The starting design was a 116-residue nanobody modelled against a DUF3630 domain-containing protein from Gammaproteobacteria.

Target sequence: MSTNSYSFKINSTVAKAHKQLNIESINPNIDWDSFLSFSQWLIDIIDGHFISHDLGADLHRVSFEFEETRLVLTFEENSDSVWIELDNNADIDVLTFICQLLKSYE

Starting nanobody: EVQLVESGGGLVQAGGSLRLSCAASGSISSDNYMGWYRQAPGKQRVVVASISTDGRAHYSNSVKGRFTISRDNAKNTVYLQMNSLKPEDTAVYYCWLLLDDYSQYWGQGTQVTVSS

Computed backbone of the complex, before any changes:
């Protein structure tokens, strides 16, 4: 296996009622500027496809695709929070699967 | 109490096929996920495929297009049809169940060996 650039924790299990998958304890620490590099790395390890990124006032969003489902990976600057969510009313089961994939890399 | 029983593993030549089965019994919520993990020698156990009670399936990229997961909800049984097998698919395959209260269960595993 190739060398990982980051480590992280997935402290919750995603169920149907949940609409986001939180990524915590990211090391090395990331910020607004490094979030894009982290996002590209994370998407690559799950074999997703990067689409675009968007800079808002307090939110940096990266759009990607996994198994033909669109998702968004988001950084919130004020809290340093990071999460994955569905872009639209897409396949809600995909977040449960991505959660299980990411737990393999913790 | 929940129990998972896998079957269908074995030895097969590269390019061949196997079909795994796993029956779940016990106190099983009507909404759940079933799936398969695998663990190759010296590696971590990783998810291969999952399927919800609604029939929506997802696959790791390494098996997409070759493996098909399916389920029979009346029997609480999940299946993995494995086609175009490669030596890299050699692993112990574990049945997996995730209940709506977030509890998870794995079976004891079934060996799949793919010879070149």
């Amino acid at each position: 296996m190739s060398t990982n650039s980051y480590s992280f924790k997935i402290n919750s299990t995603v169920a149907k009622a949940h609409k986001q998958l939180n990524i915590e304890s990211i090391n090395p620490n990331i910020d607004w500027d490094s979030f894009l590099s982290f996002s590209q790395w994370l998407i690559d390890i799950i074999d997703g496809h990067f689409i675009s990124h968007d800079l808002g006032a307090d939110l940096h969003r990266v759009s990607f695709e996994f198994e033909e489902t669109r998702l968004v990976l988001t950084f919130e600057e004020n809290s340093d929070s990071v999460w994955i969510e569905l872009d639209n009313n897409a396949d809600i089961d995909v977040l449960t699967f991505i959660c299980q994939l990411l737990k393999s890399y913790e | 109490e929940v129990q998972l029983v896998e079957s269908g593993g074995g030895l097969v030549q590269a390019g061949g096929s196997l079909r795994l089965s796993c029956a779940a019994s016990g106190s099983i919520s009507s909404d759940n996920y079933m799936g398969w993990y695998r663990q190759a020698p010296g590696k971590q156990r990783v998810v291969v495929a999952s399927i919800s009670t609604d029939g929506r399936a997802h696959y790791s990229n390494s098996v997409k297009g070759r493996f098909t997961i399916s389920r029979d909800n009346a029997k609480n049984t999940v299946y993995l049809q494995m086609n175009s097998l490669k030596p890299e698919d050699t692993a112990v395959y574990y049945c997996w169940l995730l209940l709506d209260d977030y509890s998870q269960y794995w079976g004891q595993g079934t060996q799949v060996t793919v010879s070149s």

Structures and outcomes alike were computed, not measured: each binding change reflects how a model judged the variant's interface. Numbering is sequential along each chain, not an antibody scheme.

The nanobody lay against a target helix bearing Asp93, Val94, Thr96, Phe97, Gln100 and Leu101. Its Val47, Ser50 and His58 packed around Phe97, Tyr37 and Trp96 met Gln100, and Tyr33 and Ser52 hydrogen-bonded to Asp93. In CDR2, Asp54 and Arg56 formed salt bridges with the target's Lys16 and Asp91, while CDR3 rested near the target's N-terminus. Substitutions were made in the nanobody, and each variant was compared with its parent, the best design up to that point.

## Variant 1: CDR2

Ser50Arg + Ser52Arg + Arg56Ile + Tyr59Phe lowered predicted affinity sharply. The model could not place the variant reliably, so its contacts were unknown. Two long arginines may have crowded the space where serines had met the target's Phe97 and Asp93, and isoleucine could not replace the salt bridge to Asp91. The starting design remained the parent.

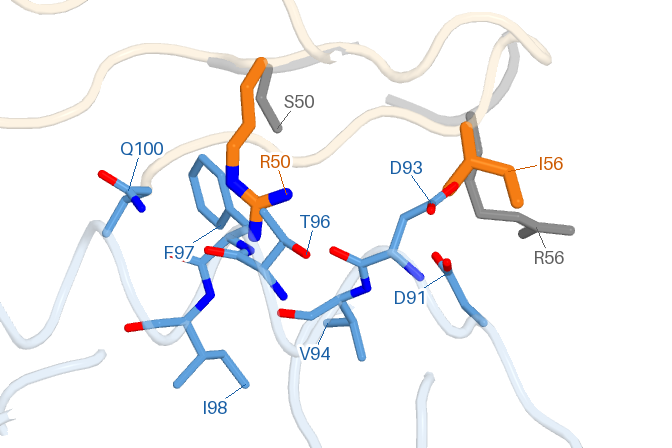
Arg56Ile and Ser50Arg, laid onto the parent's pose near target Asp91, Asp93 and Phe97, with old side chains gray, new ones orange and target residues blue. Throughout, dashed lines are the polar contacts of just the one model drawn; the discussion ignores those that don't recur across predictions.

## Variant 2: CDR2 and CDR3

Ser52Gly + Tyr59Asp + Leu98Tyr + Tyr102Asn was predicted to be strongly deleterious, and no dependable pose emerged. Glycine removed the hydroxyl that had bonded to the target's Asp93, and the new aspartate may have been repelled by its Glu67. The CDR3 substitutions also changed both residues that had packed against the target's Thr13, so no single cause could be assigned.

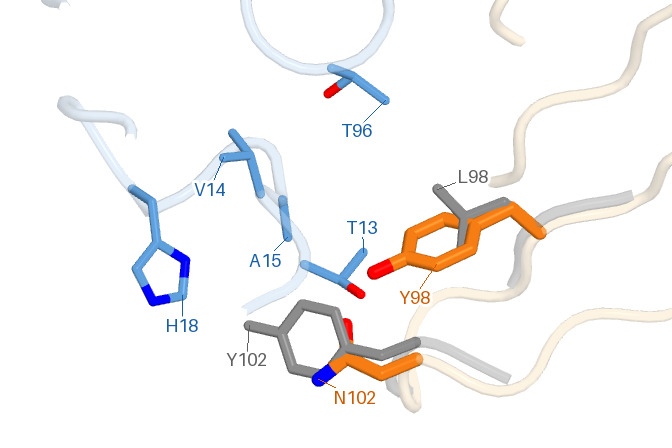
Tyr102Asn and Leu98Tyr, laid onto the parent's pose near target Thr13, Ala15 and His18.

## Variant 3: CDR1 and CDR2

With Tyr33Asp + Ser52Asn + Asp54Glu + Tyr59Gln, the nanobody was expected to be a much weaker binder. Its placement was again uncertain. Tyr33 had packed against and hydrogen-bonded to the target's Asp93 and Thr96. An aspartate there would offer less surface and bring like charges together, a plausible but unisolated cause.

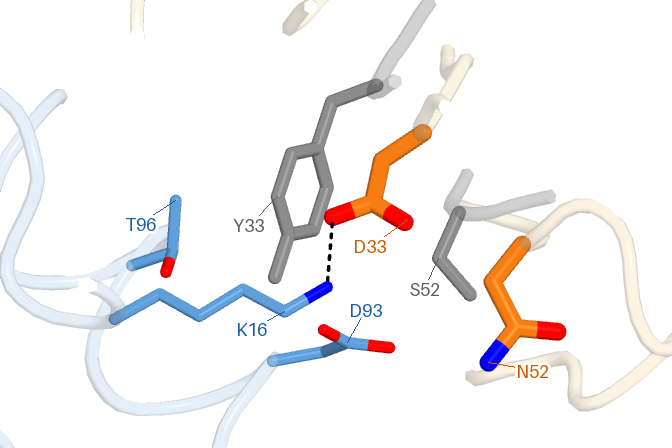
Tyr33Asp and Ser52Asn with target Lys16, Asp93 and Thr96.

## Variant 4: position 58

His58Phe raised predicted affinity. This CDR2 histidine had packed on the target's Glu67, Asp93, Val94 and Phe97 and hydrogen-bonded to Asp91. Phenylalanine gave up that bond but kept the packing on Asp93, Val94 and Phe97, suggesting that a nonpolar ring suited this largely hydrophobic patch better.

Nearby, the nanobody's Ser50 gained a hydrogen bond to Gln100 and its Lys64 a salt bridge to Glu67, although Ser52 lost its bond to Asp93. This variant became the parent.

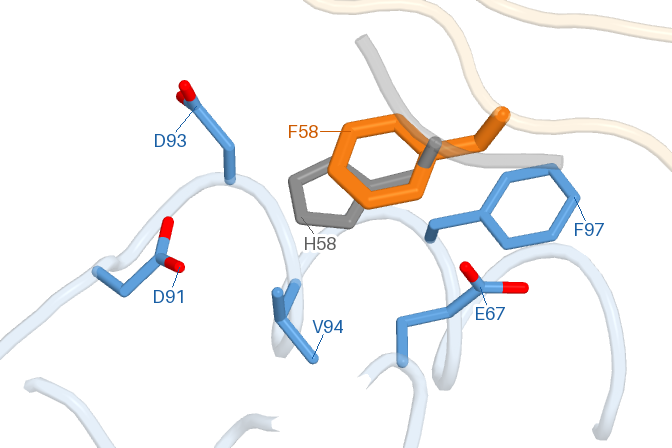
His58Phe with target Glu67, Asp91, Asp93, Val94 and Phe97.

## Variant 5: all three CDRs

Predicted affinity fell steeply with Tyr33Lys + Ser50Ala + Phe58Leu + Tyr102Arg. No reliable pose was found. The set removed the rings lying against the target's Asp93, Thr96 and Phe97, along with the hydroxyl bonded to Gln100. It also put an arginine where tyrosine had touched the target's positively charged Lys16. Several losses may have added up.

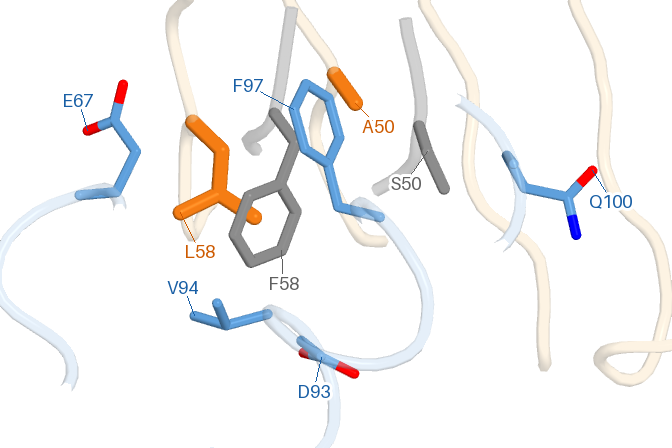
Phe58Leu and Ser50Ala with target Val94, Phe97 and Gln100.

## Variant 6: CDR3

Asp101His + Gln104Glu was predicted to be beneficial. Asp101 had made no lasting contact, whereas histidine packed against the target's Lys16 and Ile92 and formed a backbone hydrogen bond with Thr13. The neighbouring Tyr102 stopped packing on Lys16. Position 104 had no consistent contact before or after, so the histidine seemed the likelier contributor, though it was not tested alone. Both substitutions were carried forward.

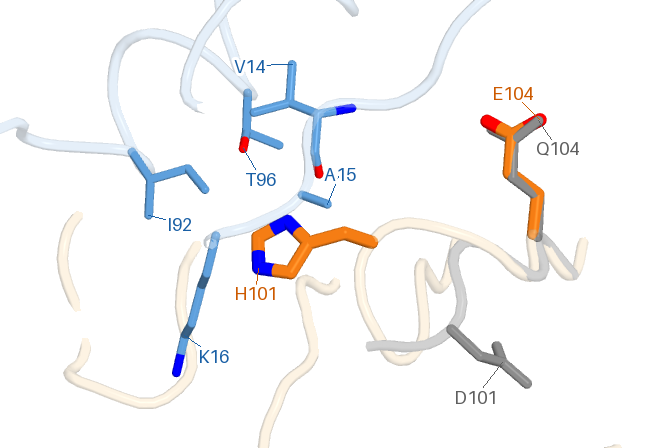
Asp101His and Gln104Glu near target Val14, Lys16 and Ile92, with the old binder laid onto the new pose.

## Variant 7: positions 31 and 56

Asp31Phe + Arg56Ser caused a large drop in predicted affinity. The parent's Asp31, in CDR1, had formed a salt bridge with the target's Lys16, and its Arg56 another with Asp91. Phenylalanine only grazed Asp93, while serine hydrogen-bonded to Asp91 and Asp93. These neutral bonds apparently could not make up for the lost charge pairs.

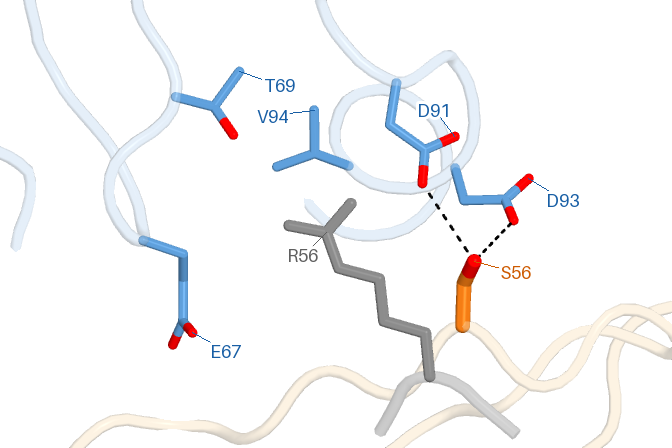
Arg56Ser with target Glu67, Asp91 and Asp93.

## Variant 8: positions 31 and 56 again

Asp31Tyr + Arg56Ile was likewise expected to give a far weaker binder. Tyrosine hydrogen-bonded to the target's Asp93 and isoleucine packed against it, but the same salt bridges vanished, as did the bond from the nanobody's Ser50 to Gln100. Two different replacement pairs thus pointed to the value of complementary charge, without showing which position mattered more.

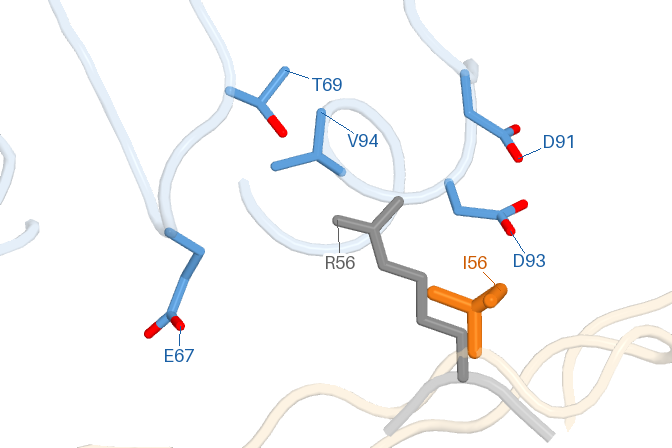
Arg56Ile with target Glu67, Asp91 and Asp93.

## Variant 9: position 58

Phe58Tyr was predicted to be highly deleterious. The ring still packed on the target's Glu67, Asp93, Val94 and Phe97, so its own contacts did not explain the result. The added hydroxyl may have been hard to accommodate and shifted the fit: the nanobody's His101 left Ile92, and its Val47 lost a backbone hydrogen bond with Ser104.

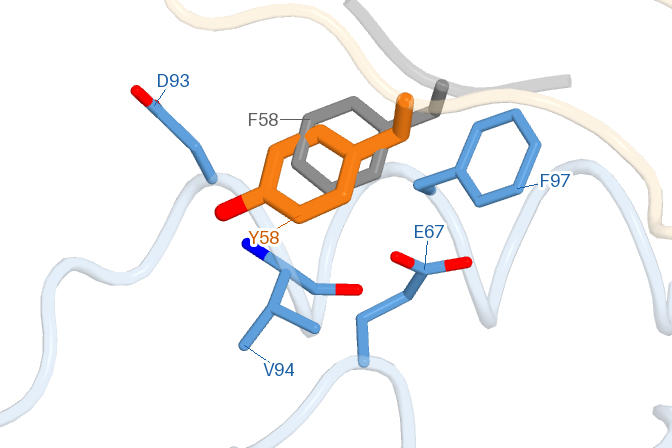
Phe58Tyr with target Glu67, Asp93, Val94 and Phe97.

## Variant 10: position 98

Predicted affinity fell with Leu98Ser. This CDR3 leucine had only brushed the target's Thr96, and serine made no persistent contact. So small a change at the interface explained little, though leucine may have supported the loop's shape.

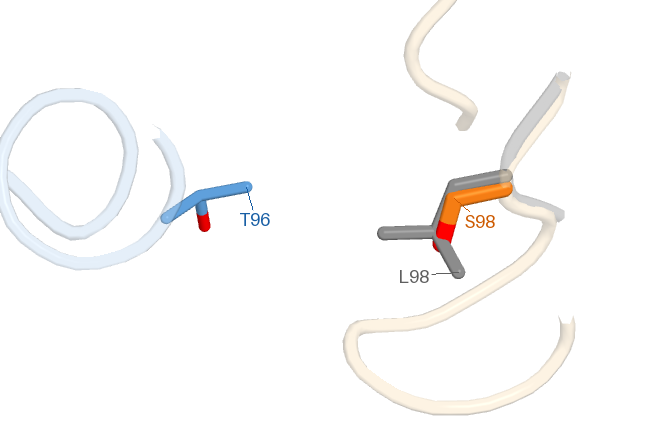
Leu98Ser with target Thr96.

## Variant 11: position 58

Phe58Ala lowered predicted affinity greatly. Alanine still touched the target's Phe97 but no longer reached Glu67, Asp93 or Val94. The nanobody also lost the Ser50 bond to Gln100 and the His101 packing on Ile92. A methyl group was probably too small to fill this site, which seemed to need bulk as well as nonpolar character.

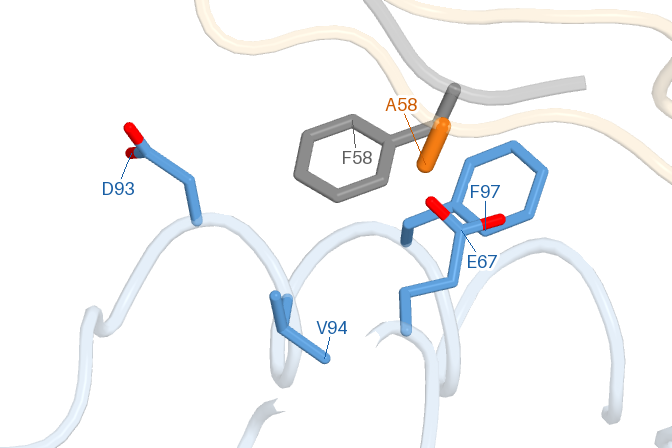
Phe58Ala with target Glu67, Asp93, Val94 and Phe97.

## Variant 12: position 50

Ser50Ala was expected to yield a weaker binder. Alanine kept the packing on the target's Phe97 but could not hydrogen-bond to Gln100, and the nanobody's His101 slipped off Ile92. The likely cost was giving up a polar contact without adding any packing in return.

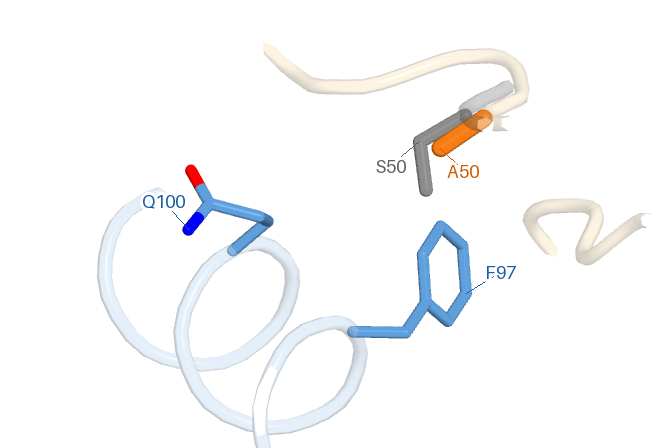
Ser50Ala with target Phe97 and Gln100.

## Variant 13: position 102

Tyr102Lys was predicted to be neutral. In this parent, the tyrosine had barely reached the target's Thr13, and lysine found no regular partner. A side chain at the fringe of the interface could apparently change both shape and charge at little cost. The parent was retained.

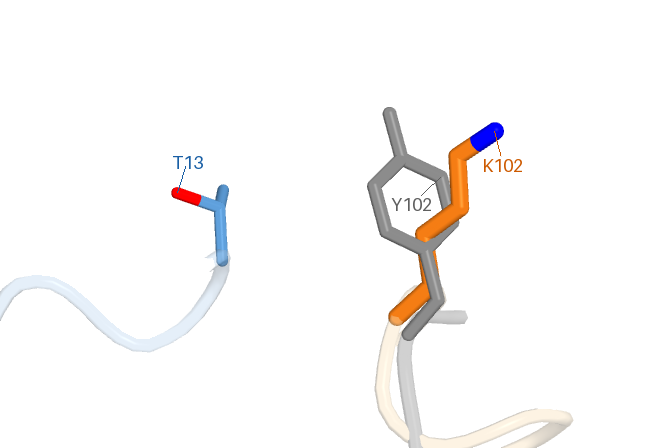
Tyr102Lys with target Thr13.

## Variant 14: positions 52 and 56

With Ser52Lys + Arg56Tyr, predicted affinity fell a long way. Serine had only skimmed the target's Asp93, whereas lysine formed salt bridges with both Asp91 and Asp93. Tyrosine packed on Asp93 in place of arginine's bridge to Asp91. Elsewhere, the nanobody's Asp31 lost its bridge to Lys16, and Tyr37 its bond to Gln100. Moving the positive charge may have disturbed the wider fit, so that new salt bridges brought no net benefit.

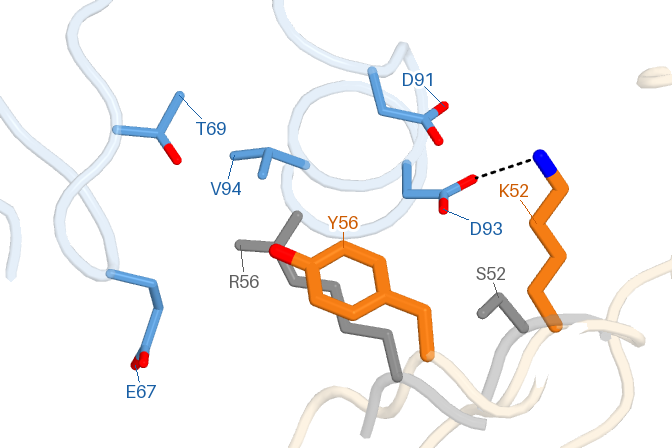
Arg56Tyr and Ser52Lys with target Glu67, Asp91 and Asp93.

## Variant 15: CDR2 and CDR3

Ser50Leu + Phe58Leu + Trp96Phe + His101Tyr left predicted affinity essentially unchanged. Leu58 reached the same target residues as phenylalanine had, and the nanobody's Phe96 still packed on Gln100. Leu50 touched Phe97 but lost the bond to Gln100, while Tyr101 made only glancing contacts around Lys16 and Ile92. The nanobody's Glu104 gained a salt bridge to the target's Lys103.

Hydrophobic bulk may have compensated for the lost polar bonds. The result also suggested that Phe58Leu alone had not accounted for variant 5. None of these substitutions was kept.

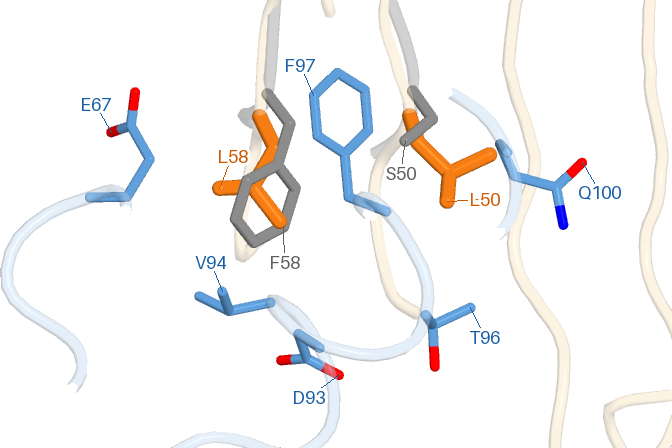
Phe58Leu and Ser50Leu with target Val94, Phe97 and Gln100.

## Variant 16: all three CDRs

Tyr33Met + Tyr59Phe + Tyr102Thr + Ser103Arg raised predicted affinity. Methionine preserved the packing on the target's Asp93 and Thr96 without tyrosine's hydrogen bond. Position 59 still only grazed Phe97, and neither Thr102 nor Arg103 held a contact. However, the nanobody's Ser52 regained its bond to Asp93, and Arg56 added bonds to Thr69 and the Glu67 backbone, while Val47 lost its backbone bond with Ser104.

The flexible methionine may have let CDR2 settle more closely, but no substitution could be credited individually. All four were carried forward.

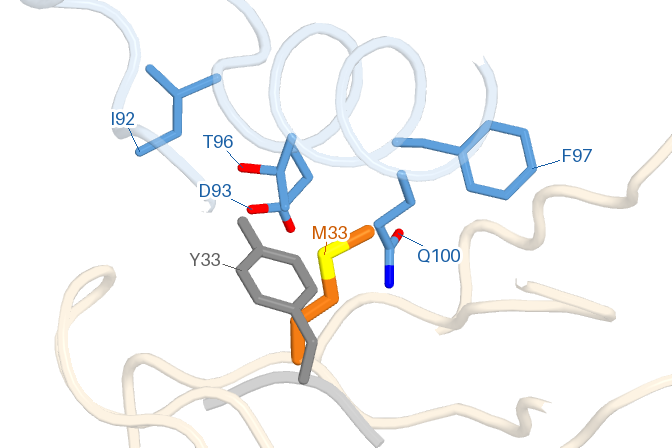
Tyr33Met with target Asp93, Thr96 and Phe97.

## The resulting design

Variant 16 was the best design overall, with a confidently modelled interface and much higher predicted affinity than the start. It carried Tyr33Met + His58Phe + Tyr59Phe + Asp101His + Tyr102Thr + Ser103Arg + Gln104Glu.

Final nanobody: EVQLVESGGGLVQAGGSLRLSCAASGSISSDNMMGWYRQAPGKQRVVVASISTDGRAFFSNSVKGRFTISRDNAKNTVYLQMNSLKPEDTAVYYCWLLLDHTREYWGQGTQVTVSS

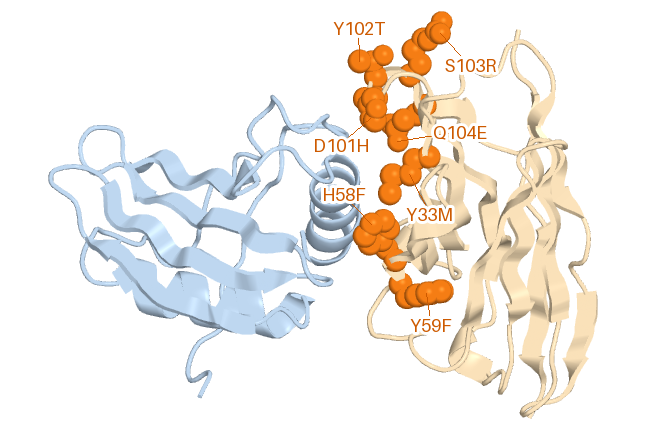
The whole final complex, with the target pale blue, the nanobody pale orange and side chains that differ from the start as orange spheres.

## What this target wants from a binder

The predictions favored close nonpolar packing on the target helix around Val94 and Phe97. The clearest evidence came from nanobody position 58, where phenylalanine outperformed histidine, tyrosine and alanine, and leucine was tolerated in one combination. Val47 shared that patch, Met33 covered Asp93 and Thr96, and His101 reached Ile92. The target's Gln100 was held by the aromatic Tyr37 and Trp96 and by the hydroxyl of Ser50.

Around this core, the predictions favored positive charge facing the target's acidic loops: Arg56 against Asp91, and Lys64 against Asp47 and Glu67. Every variant that replaced Arg56 or the small, polar Ser52 was expected to bind far more weakly, although neither was changed alone. Position 102 appeared more permissive.

The changes to avoid, on these predictions, were adding a hydroxyl to Phe58, shrinking it to alanine, removing the Ser50 hydroxyl without compensation, and trading Leu98 for serine. Charged residues at position 33 and aromatic replacements for Asp31 also appeared only in combinations with much lower predicted affinity.